Mutations in a minibinder directed at a bacterial phospholipid-binding protein

A tryptophan, paired with a phenylalanine on a helix, marks the binder's site on the target, a bacterial phospholipid-binding protein of the PBP family. Strands and aspartate-rich loops complete the site. All structures and outcomes described here come from computational prediction, and none is measured.

Target sequence: MRLDSSSFKDGSAIPGEFAFCVIDPANHARLSDNRNPHLRWSDAPAGTRSFALVCHDPDVPSRGDDVNQEGKTVPASLPRVDFFHWTLIDIPADLREIGAGEYSAGVTARGKPGPDSRNGARHGINDYTGWFAGDPDMCGDYFGYDGPCPPWNDAIAHRYIFTLYALDIERLPLSGAFTGAQVRAALVGHILAEASLTGIYSLNPTVRI

The starting binder, 65 residues forming two helices: QSKEEQAEAVKRFHQRMTKKHKAYKKRKAAKGGSKDDATEEEDKEALYYSGMYFLSQSMYEYDNQ

Co-folded model of the target and the binder:
């Protein structure tokens, strides 16, 4: 099974239109269009009943004491943790393409609606849900895709890993505001094939991507 | 949700995060400014407020262009 994008090549920079934030020299960053990237796949195995798609960043700082502070750098040596940017499940077995911005675009205070989406597919909540949870105006269930906004003073570029799973079941046994961790657990024992596509992104002008 | 309701929510978010950021900076200065001895709880607070303040500023400025 293969996974491609017209939005970016594997191992290359994600264009700013698919990010939550872009570089702004005056303020370090500003909002962008926050569109899901284009995705296309082929060579799914026989017996595929559905697909699941997960986007995660494994390079998120484990500690925040230097994050986004003037005159500080988040060091490359800092332990890193996962951050889920997108989960989409119950993708029809006959689907082979997702258009840019087809499932998610723009920034929505309190989150976009879900889980139900196009073509009978379902969105989980992404980790912007936890990010905004402490604010009474912004808290909510952030369904769908919300793109890159890594620390603007991080010494490393972040990886945004899009993984497509071909599954032997038509629907995953998940409901409501399900998480990326719940999707990963529900996949166990159902995966016929997987393919990944990695984009890189940085808001730090000194980091080459 | 209307565009005006979203803009009001973002404005309140920005005002709240600006206040929390100022209080956090004051607290860190009173502790002598060192980050080497930060507790795990203080690290989580720093990540939360640094990210939230920054994002609130970007969102507020976007709405007022």
């Amino acid at each position: 099974m293969r996974l491609d994008s017209s939005s970016f090549k594997d191992g290359s920079a994600i264009p700013g239109e698919f990010a939550f934030c872009v570089i702004d020299p005056a303020n370090h960053a500003r909002l962008s269009d926050n569109r899901n990237p284009h995705l296309r796949w082929s060579d799914a195995p026989a017996g595929t009943r559905s697909f699941a798609l997960v986007c995660h960043d494994p390079d998120v700082p484990s500690r925040g004491d230097d994050v986004n502070q003037e005159g500080k750098t988040v060091p490359a040596s800092l332990p890193r943790v996962d951050f889920f940017h997108w989960t989409l499940i119950d993708i029809p077995a006959d689907l082979r393409e997702i258009g840019a911005g087809e499932y998610s675009a723009g920034v929505t205070a309190r989150g976009k609606p879900g889980p139900d989406s196009r073509n009978g597919a379902r969105h989980g909540i992404n980790d912007y849900t936890g990010w905004f949870a402490g604010d009474p105006d912004m808290c909510g269930d952030y369904f769908g895709y919300d793109g890159p906004c890594p620390p603007w003073n991080d010494a490393i570029a972040h990886r945004y890993i899009f993984t497509l799973y071909a599954l032997d079941i038509e629907r995953l046994p998940l409901s409501g505001a399900f998480t990326g961790a719940q999707v990963r657990a529900a996949l166990v024992g159902h995966i016929l094939a997987e393919a990944s596509l990695t984009g890189i992104y940085s808001l730090n002008p000194t980091v080459r991507i | 949700q209307s565009k005006e309701e979203q803009a009001e929510a973002v404005k309140r978010f920005h005002q709240r995060m600006t206040k929390k950021h100022k209080a956090y900076k004051k607290r860190k200065a009173a502790k002598g400014g060192s980050k080497d001895d930060a507790t795990e709880e203080e690290d989580k607070e720093a990540l939360y407020y640094s990210g939230m303040y920054f994002l609130s500023q970007s969102m507020y400025e976007y709405d007022n262009q």

Every mutated position belongs to the binder. Each trial is made from, and compared with, the parent, meaning the best design so far.

Trial 1 changes G to Y at position 51 and L to P at position 55, both in the second helix. G51 grazes target N68 and W131, while L55 rests on target F20 and F132. The pair is predicted to reduce affinity and is dropped. The variant cannot be placed reliably, but proline plausibly disrupts the helix.

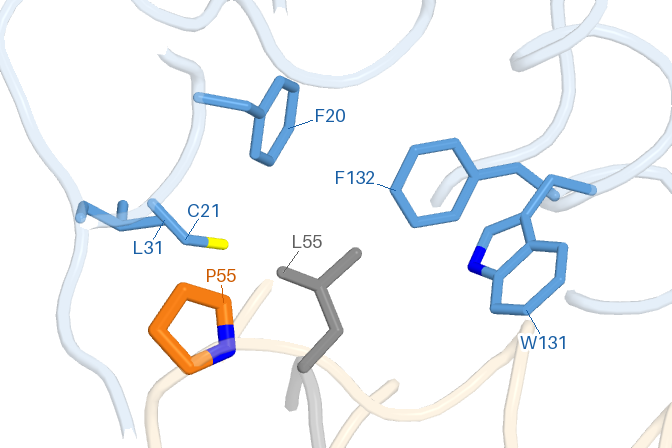
L to P at position 55, overlaid on the parent's pose, with the old side chain gray, the new one orange and target residues including F20 and F132 blue. In every panel, a dashed line is a polar contact in that particular model; the description keeps to bonds found in a majority of the models.

Trial 2 changes Y to T at position 24, where the first helix brushes target Q69, and L to F at position 55, against target F20 and F132. The combination is expected to be detrimental to binding, and the parent stays. No dependable structure shows which mutation is responsible.

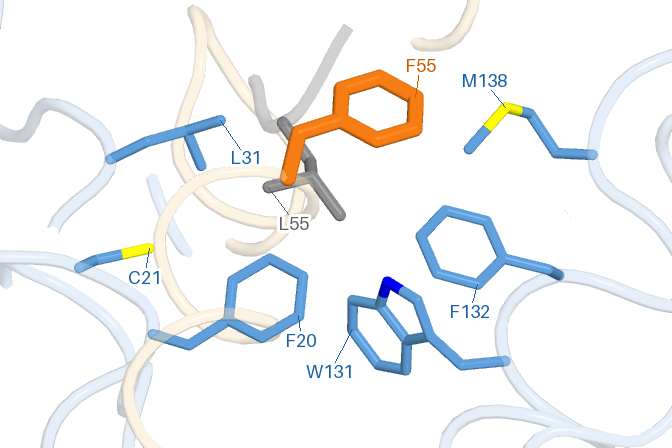
L to F at position 55, overlaid on the parent's pose near target F20, F132 and M138.

Trial 3 changes K to Q at position 35, a loop residue with no lasting target contact, and M to Y at position 52, which lies against target W131 and F132. According to the model, binding decreases, and neither is kept. The pose is uncertain, though a rigid ring may fit the aromatic pair less well than flexible methionine.

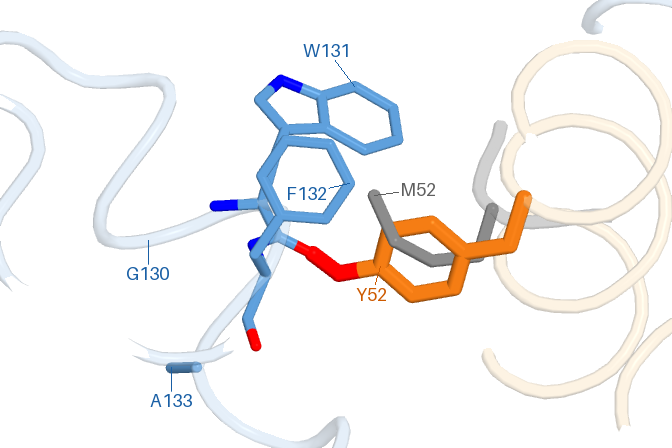
M to Y at position 52, beside target W131 and F132.

Trial 4 changes R to Y at position 16 in the first helix. The arginine forms salt bridges with target D135 and D137 and leans on target P136. Predicted target engagement is greatly reduced, so arginine stays. No trustworthy pose results, but the likely cause is the loss of positive charge facing this acidic loop.

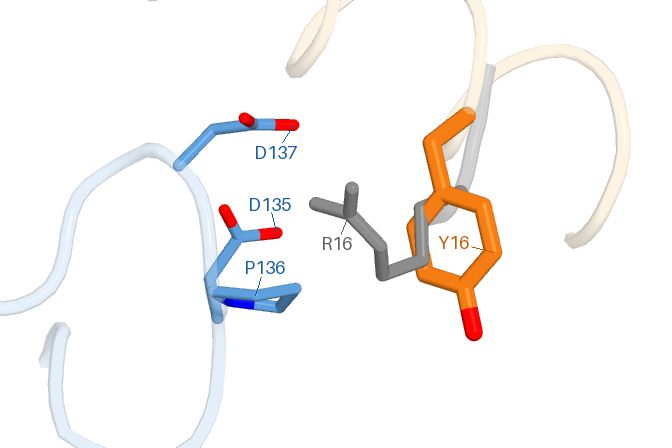
R to Y at position 16, with target D135, P136 and D137.

Trial 5 changes D to K at position 43, near the like charge of target D65, and G to M at position 51, at the edge of target N68 and W131. Checked in silico, the pair looks like a downgrade and is discarded. Its placement is unresolved. Lysine should relieve the repulsion, so crowding by methionine is one possible explanation.

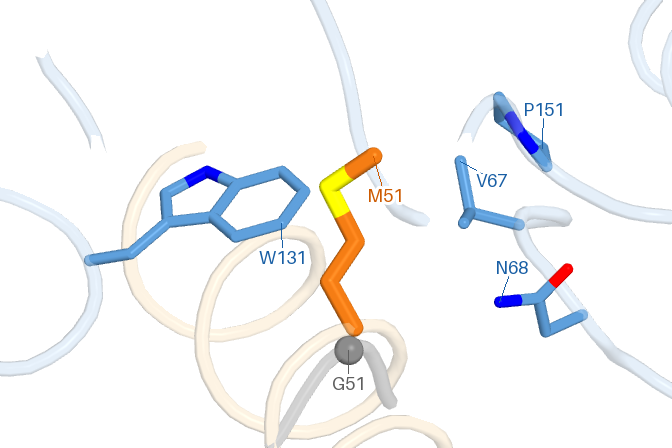
G to M at position 51, near target V67, N68 and W131.

Trial 6 changes S to I at position 58, where the second helix meets target R30. Predicted binding moves upward, and this variant becomes the parent. Isoleucine contacts both R30 and L31 of the target strand. The added nonpolar packing probably outweighs two losses: the hydrogen bond from binder Y48 to the target D135 backbone, and the contact of binder F54 with target H28.

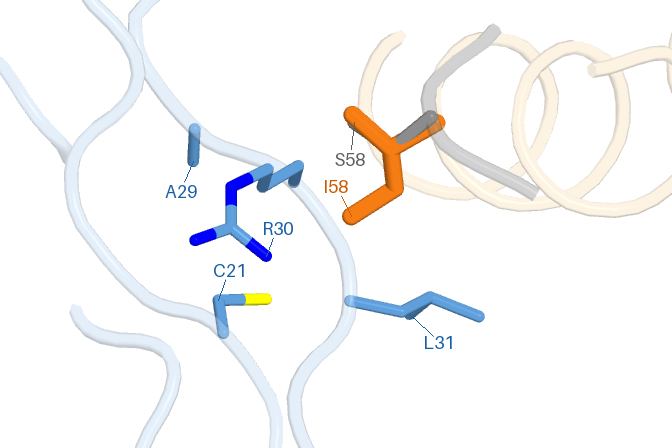
S to I at position 58, beside target R30 and L31.

Trial 7 changes V to A at position 10, in marginal contact with target A109 and M138, and K to D at position 35, which in this parent touches target D65 and forms a salt bridge with D66. The prediction classes the mutant as affinity-reducing, and it is set aside. Alanine holds no steady contact, and the new aspartate sits close to both target aspartates. Repulsion is a likely contributor, although it is not isolated.

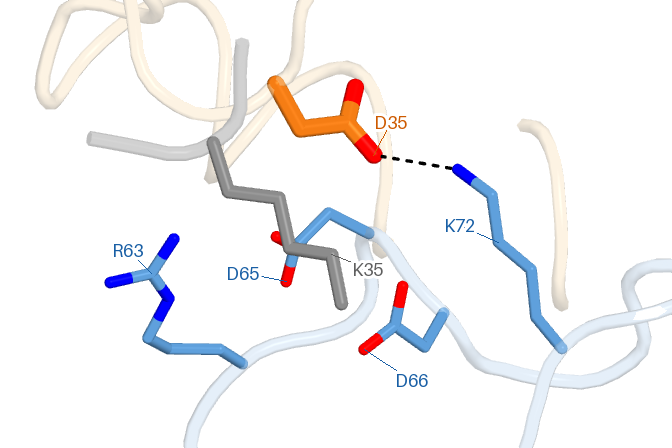
K to D at position 35, near target D65 and D66.

Trial 8 changes R to I at position 16, the partner of target D135 and D137, and Q to L at position 57, which skims target N27. The pair is expected to be strongly detrimental to binding and is not retained. The new contacts are uncertain, but loss of the salt bridges could again account for the result.

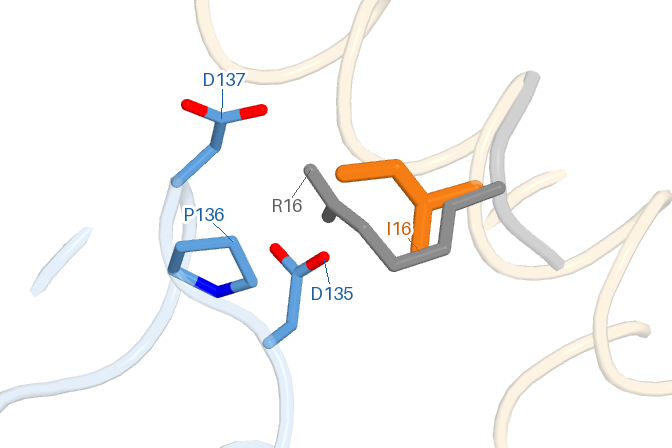
R to I at position 16, with target D135, P136 and D137.

Trial 9 changes F to N at position 13, where the first helix sets a ring against target F132, D135 and M138. In the model, binding decreases sharply, so phenylalanine stays. Asparagine hydrogen-bonds to target D135 and still touches M138, but no longer reaches F132. A polar bond apparently cannot replace the aromatic packing.

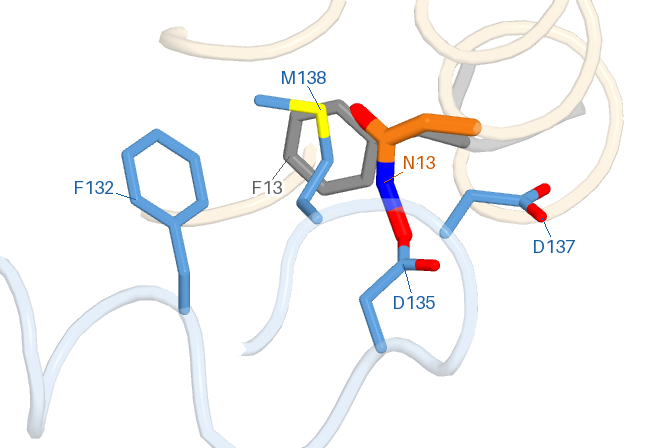
F to N at position 13, among target F132, D135 and M138.

Trial 10 repeats F to N at position 13 and adds I to V at position 58, which lies on target R30 and L31. Predicted engagement is far below the parent's, and both are dropped. Valine touches target A29, R30 and L31, while asparagine again misses target F132. The mutation at position 13 causes a large decline alone, so valine's effect remains unclear.

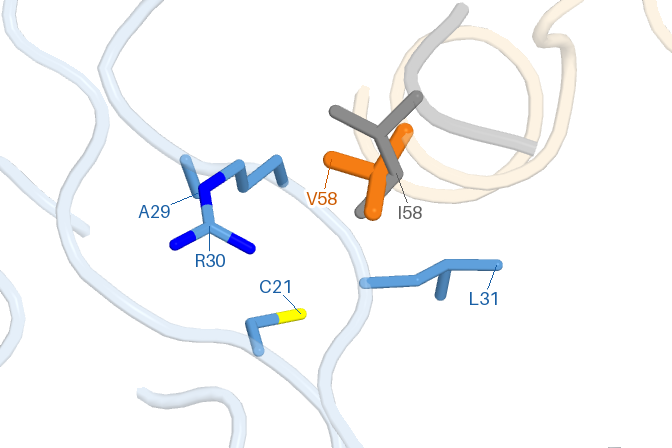
I to V at position 58, beside target A29, R30 and L31.

Trial 11 changes R to F at position 16, opposite target D135 and D137, and F to W at position 54, which nestles against target A29, N68 and W152. In silico this looks like a major downgrade, and the parent stands. No reliable pose emerges. The missing arginine may be explanation enough, leaving tryptophan's effect unknown.

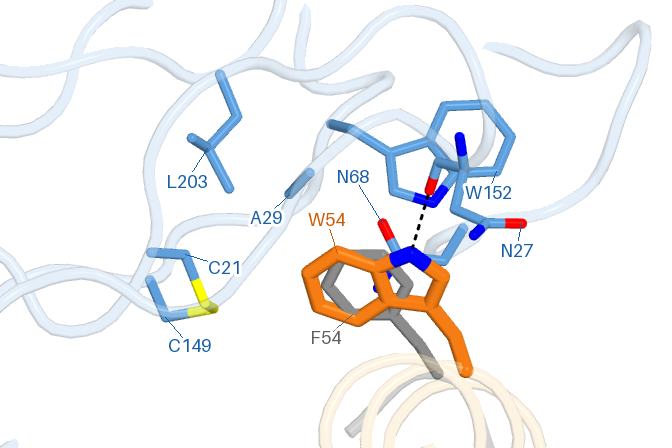
F to W at position 54, near target A29, N68 and W152.

Trial 12 changes K to R at position 35, beside target D65 and D66, and M to L at position 59, against target L31 and M138. Predicted binding shows no clear movement, and the parent is retained. Arginine forms salt bridges with both aspartates, and leucine keeps target L31 while exchanging M138 for V107. Preserving charge at one position and nonpolar character at the other may explain the tie.

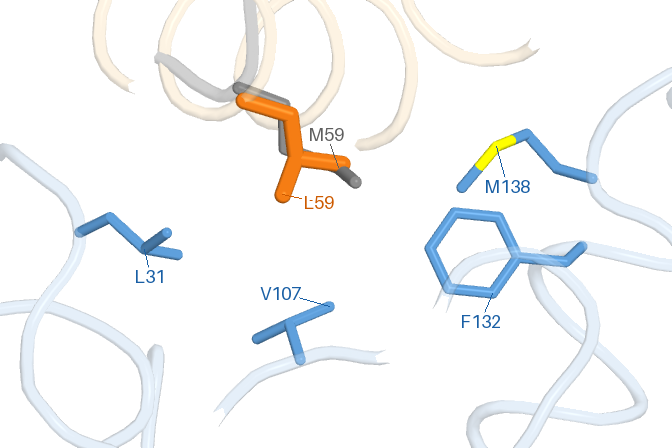
M to L at position 59, among target L31, V107 and M138.

Trial 13 changes D to H at position 43 and S to N at position 50, both in the second helix. D43 forms a salt bridge with target R63 but lies near target D65, and S50 touches target V67. The mutant is predicted to be strongly affinity-enhancing and becomes the parent. Histidine rests on target R63 and hydrogen-bonds to D65. Asparagine keeps the V67 contact and hydrogen-bonds to target Q69 and the backbone of G64 and D65. Relief of repulsion and the new bonds may both contribute.

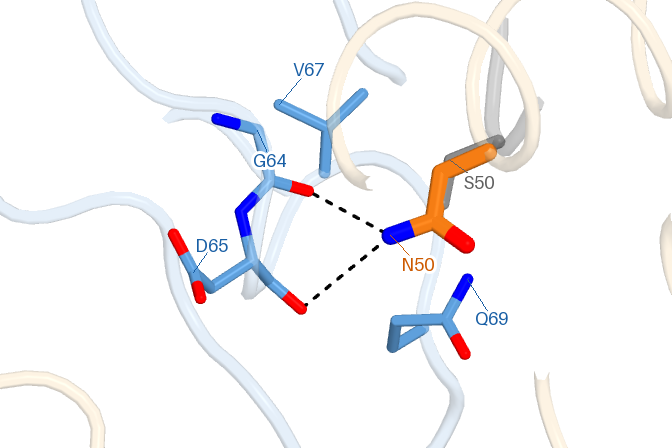
S to N at position 50, with target G64, D65, V67 and Q69.

Trial 14 changes R to V at position 16, still paired with target D135 and D137. The mutation is expected to be detrimental to binding and is not kept. Valine only just reaches target D135. Like the other replacements here, it suggests that this loop prefers a long, positively charged side chain.

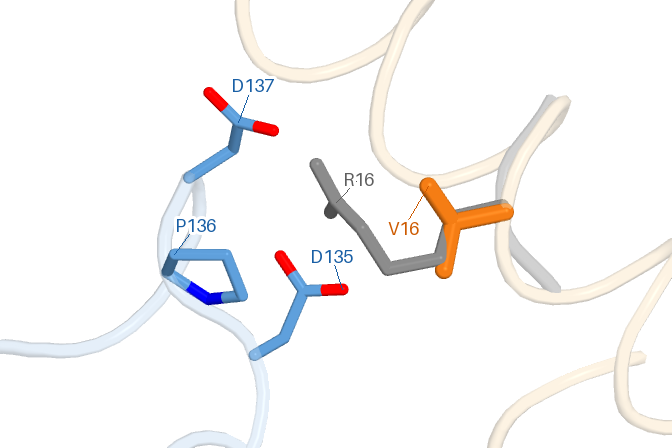
R to V at position 16, with target D135, P136 and D137.

Trial 15 changes E to V at position 40, in slight contact with target R63, and A to S at position 46, against target G64 and D65. According to the model, binding decreases, and the parent stays. Valine makes no lasting contact. Serine hydrogen-bonds to the backbone of target G64 and D65, but binder H43 loses its bond to D65. That loss, or the removal of an acid near target R63, may outweigh the gain.

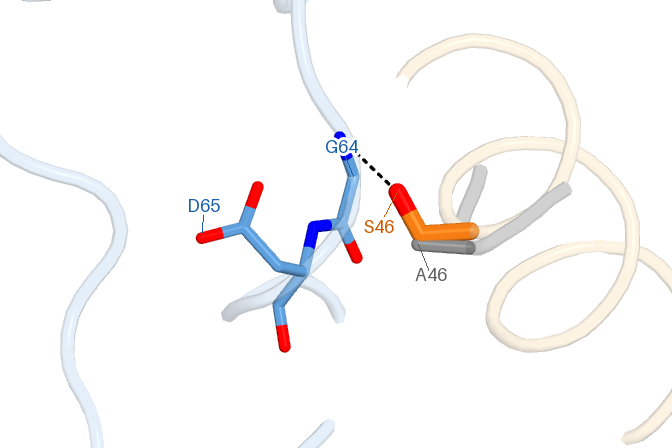
A to S at position 46, beside target G64 and D65.

Trial 16 changes L to W at position 55, against target F20 and F132. Predicted engagement is comparable to the parent's, so leucine remains. Tryptophan keeps both contacts and adds target C21, Y128, W131 and C149, while binder R16, A46 and N50 each lose some packing. These effects may cancel. Since tryptophan fits, size alone is unlikely to explain the earlier result involving phenylalanine here.

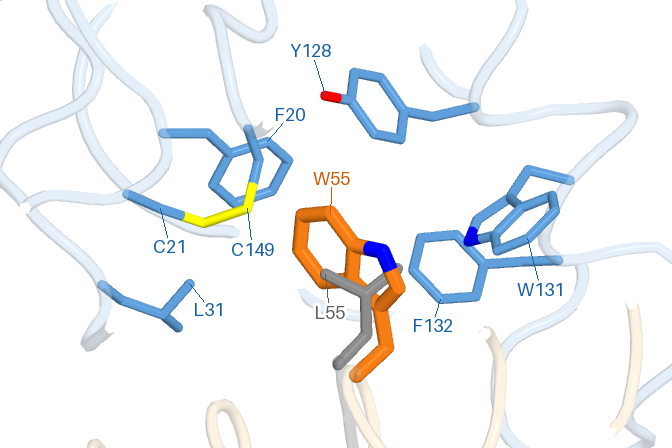
L to W at position 55, among target F20, Y128, W131, F132 and C149.

Trial 17 changes H to Y at position 21 in the first helix and G to T at position 51 in the second. The old residues only graze target Q69 and W131, respectively. Checked in silico, the pair looks like an upgrade, and both are carried forward. Tyrosine hydrogen-bonds to target Q69 and threonine settles against target W131, although binder L55 loses target F20. Either mutation may supply the gain. Compact threonine perhaps suits position 51 better than tyrosine or methionine, but none is tested alone.

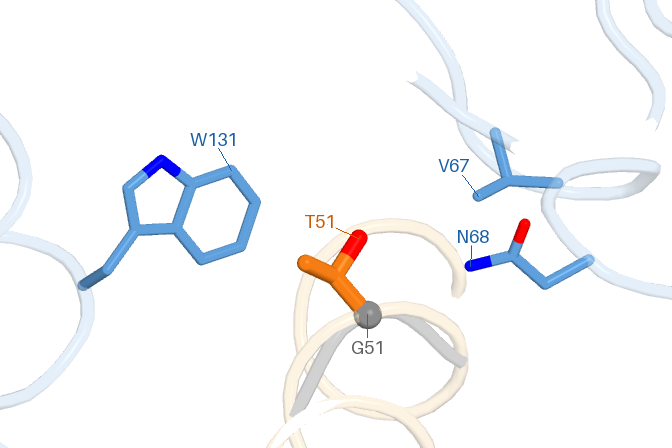
G to T at position 51, near target V67, N68 and W131.

Trial 18 changes N to P at position 50, which touches target V67 and hydrogen-bonds to Q69 and the G64 backbone. Predicted binding stays about level, and the parent is retained. Proline lies against target N68 and Q69. Binder Y21 and K25 lose their hydrogen bonds to target Q69, while binder K28 gains one and binder T51 bonds to target N68. This rearrangement may compensate for the missing asparagine.

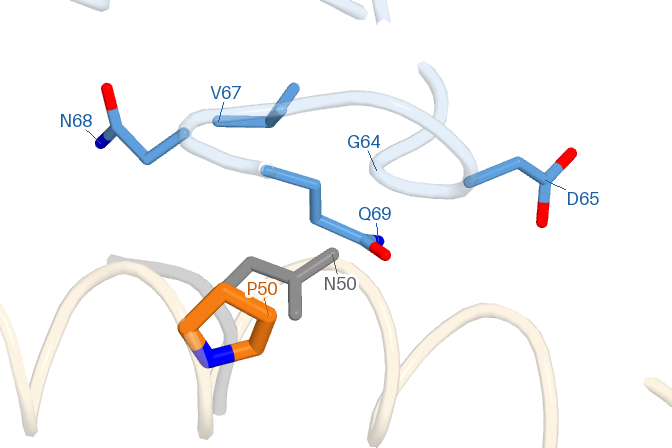
N to P at position 50, with target G64, V67, N68 and Q69.

The best design overall is the variant from trial 17, which carries Y21, H43, N50, T51 and I58. It ranks far above the start, and its interface is predicted with confidence.

Final sequence: QSKEEQAEAVKRFHQRMTKKYKAYKKRKAAKGGSKDDATEEEHKEALYYNTMYFLSQIMYEYDNQ

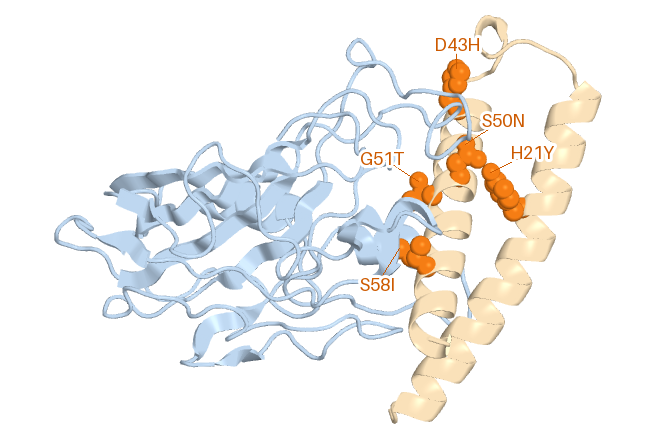
The whole final complex, with the target pale blue, the binder pale orange and side chains that differ from the start as orange spheres.

The predictions favor a binder with arginine at position 16, facing target D135 and D137, and phenylalanine at position 13, against target F132 and M138. They also favor nonpolar isoleucine over serine at position 58, beside target L31. Single mutations support all three preferences. Binder M52, F54, L55 and M59 supply further hydrophobic packing, and extra bulk at position 55 brings no predicted gain.

On the weaker evidence of paired mutations, the predictions favor hydrogen-bonding side chains at positions 21, 43 and 50 along the target loop from R63 to Q69, although proline is tolerated at 50. They also favor a positive charge at position 35 and a compact residue at 51, against target W131. They disfavor uncharged replacements at 16 and a small polar residue at 13, and, more tentatively, acids near target D65 and D66, tyrosine at 52 and proline at 55.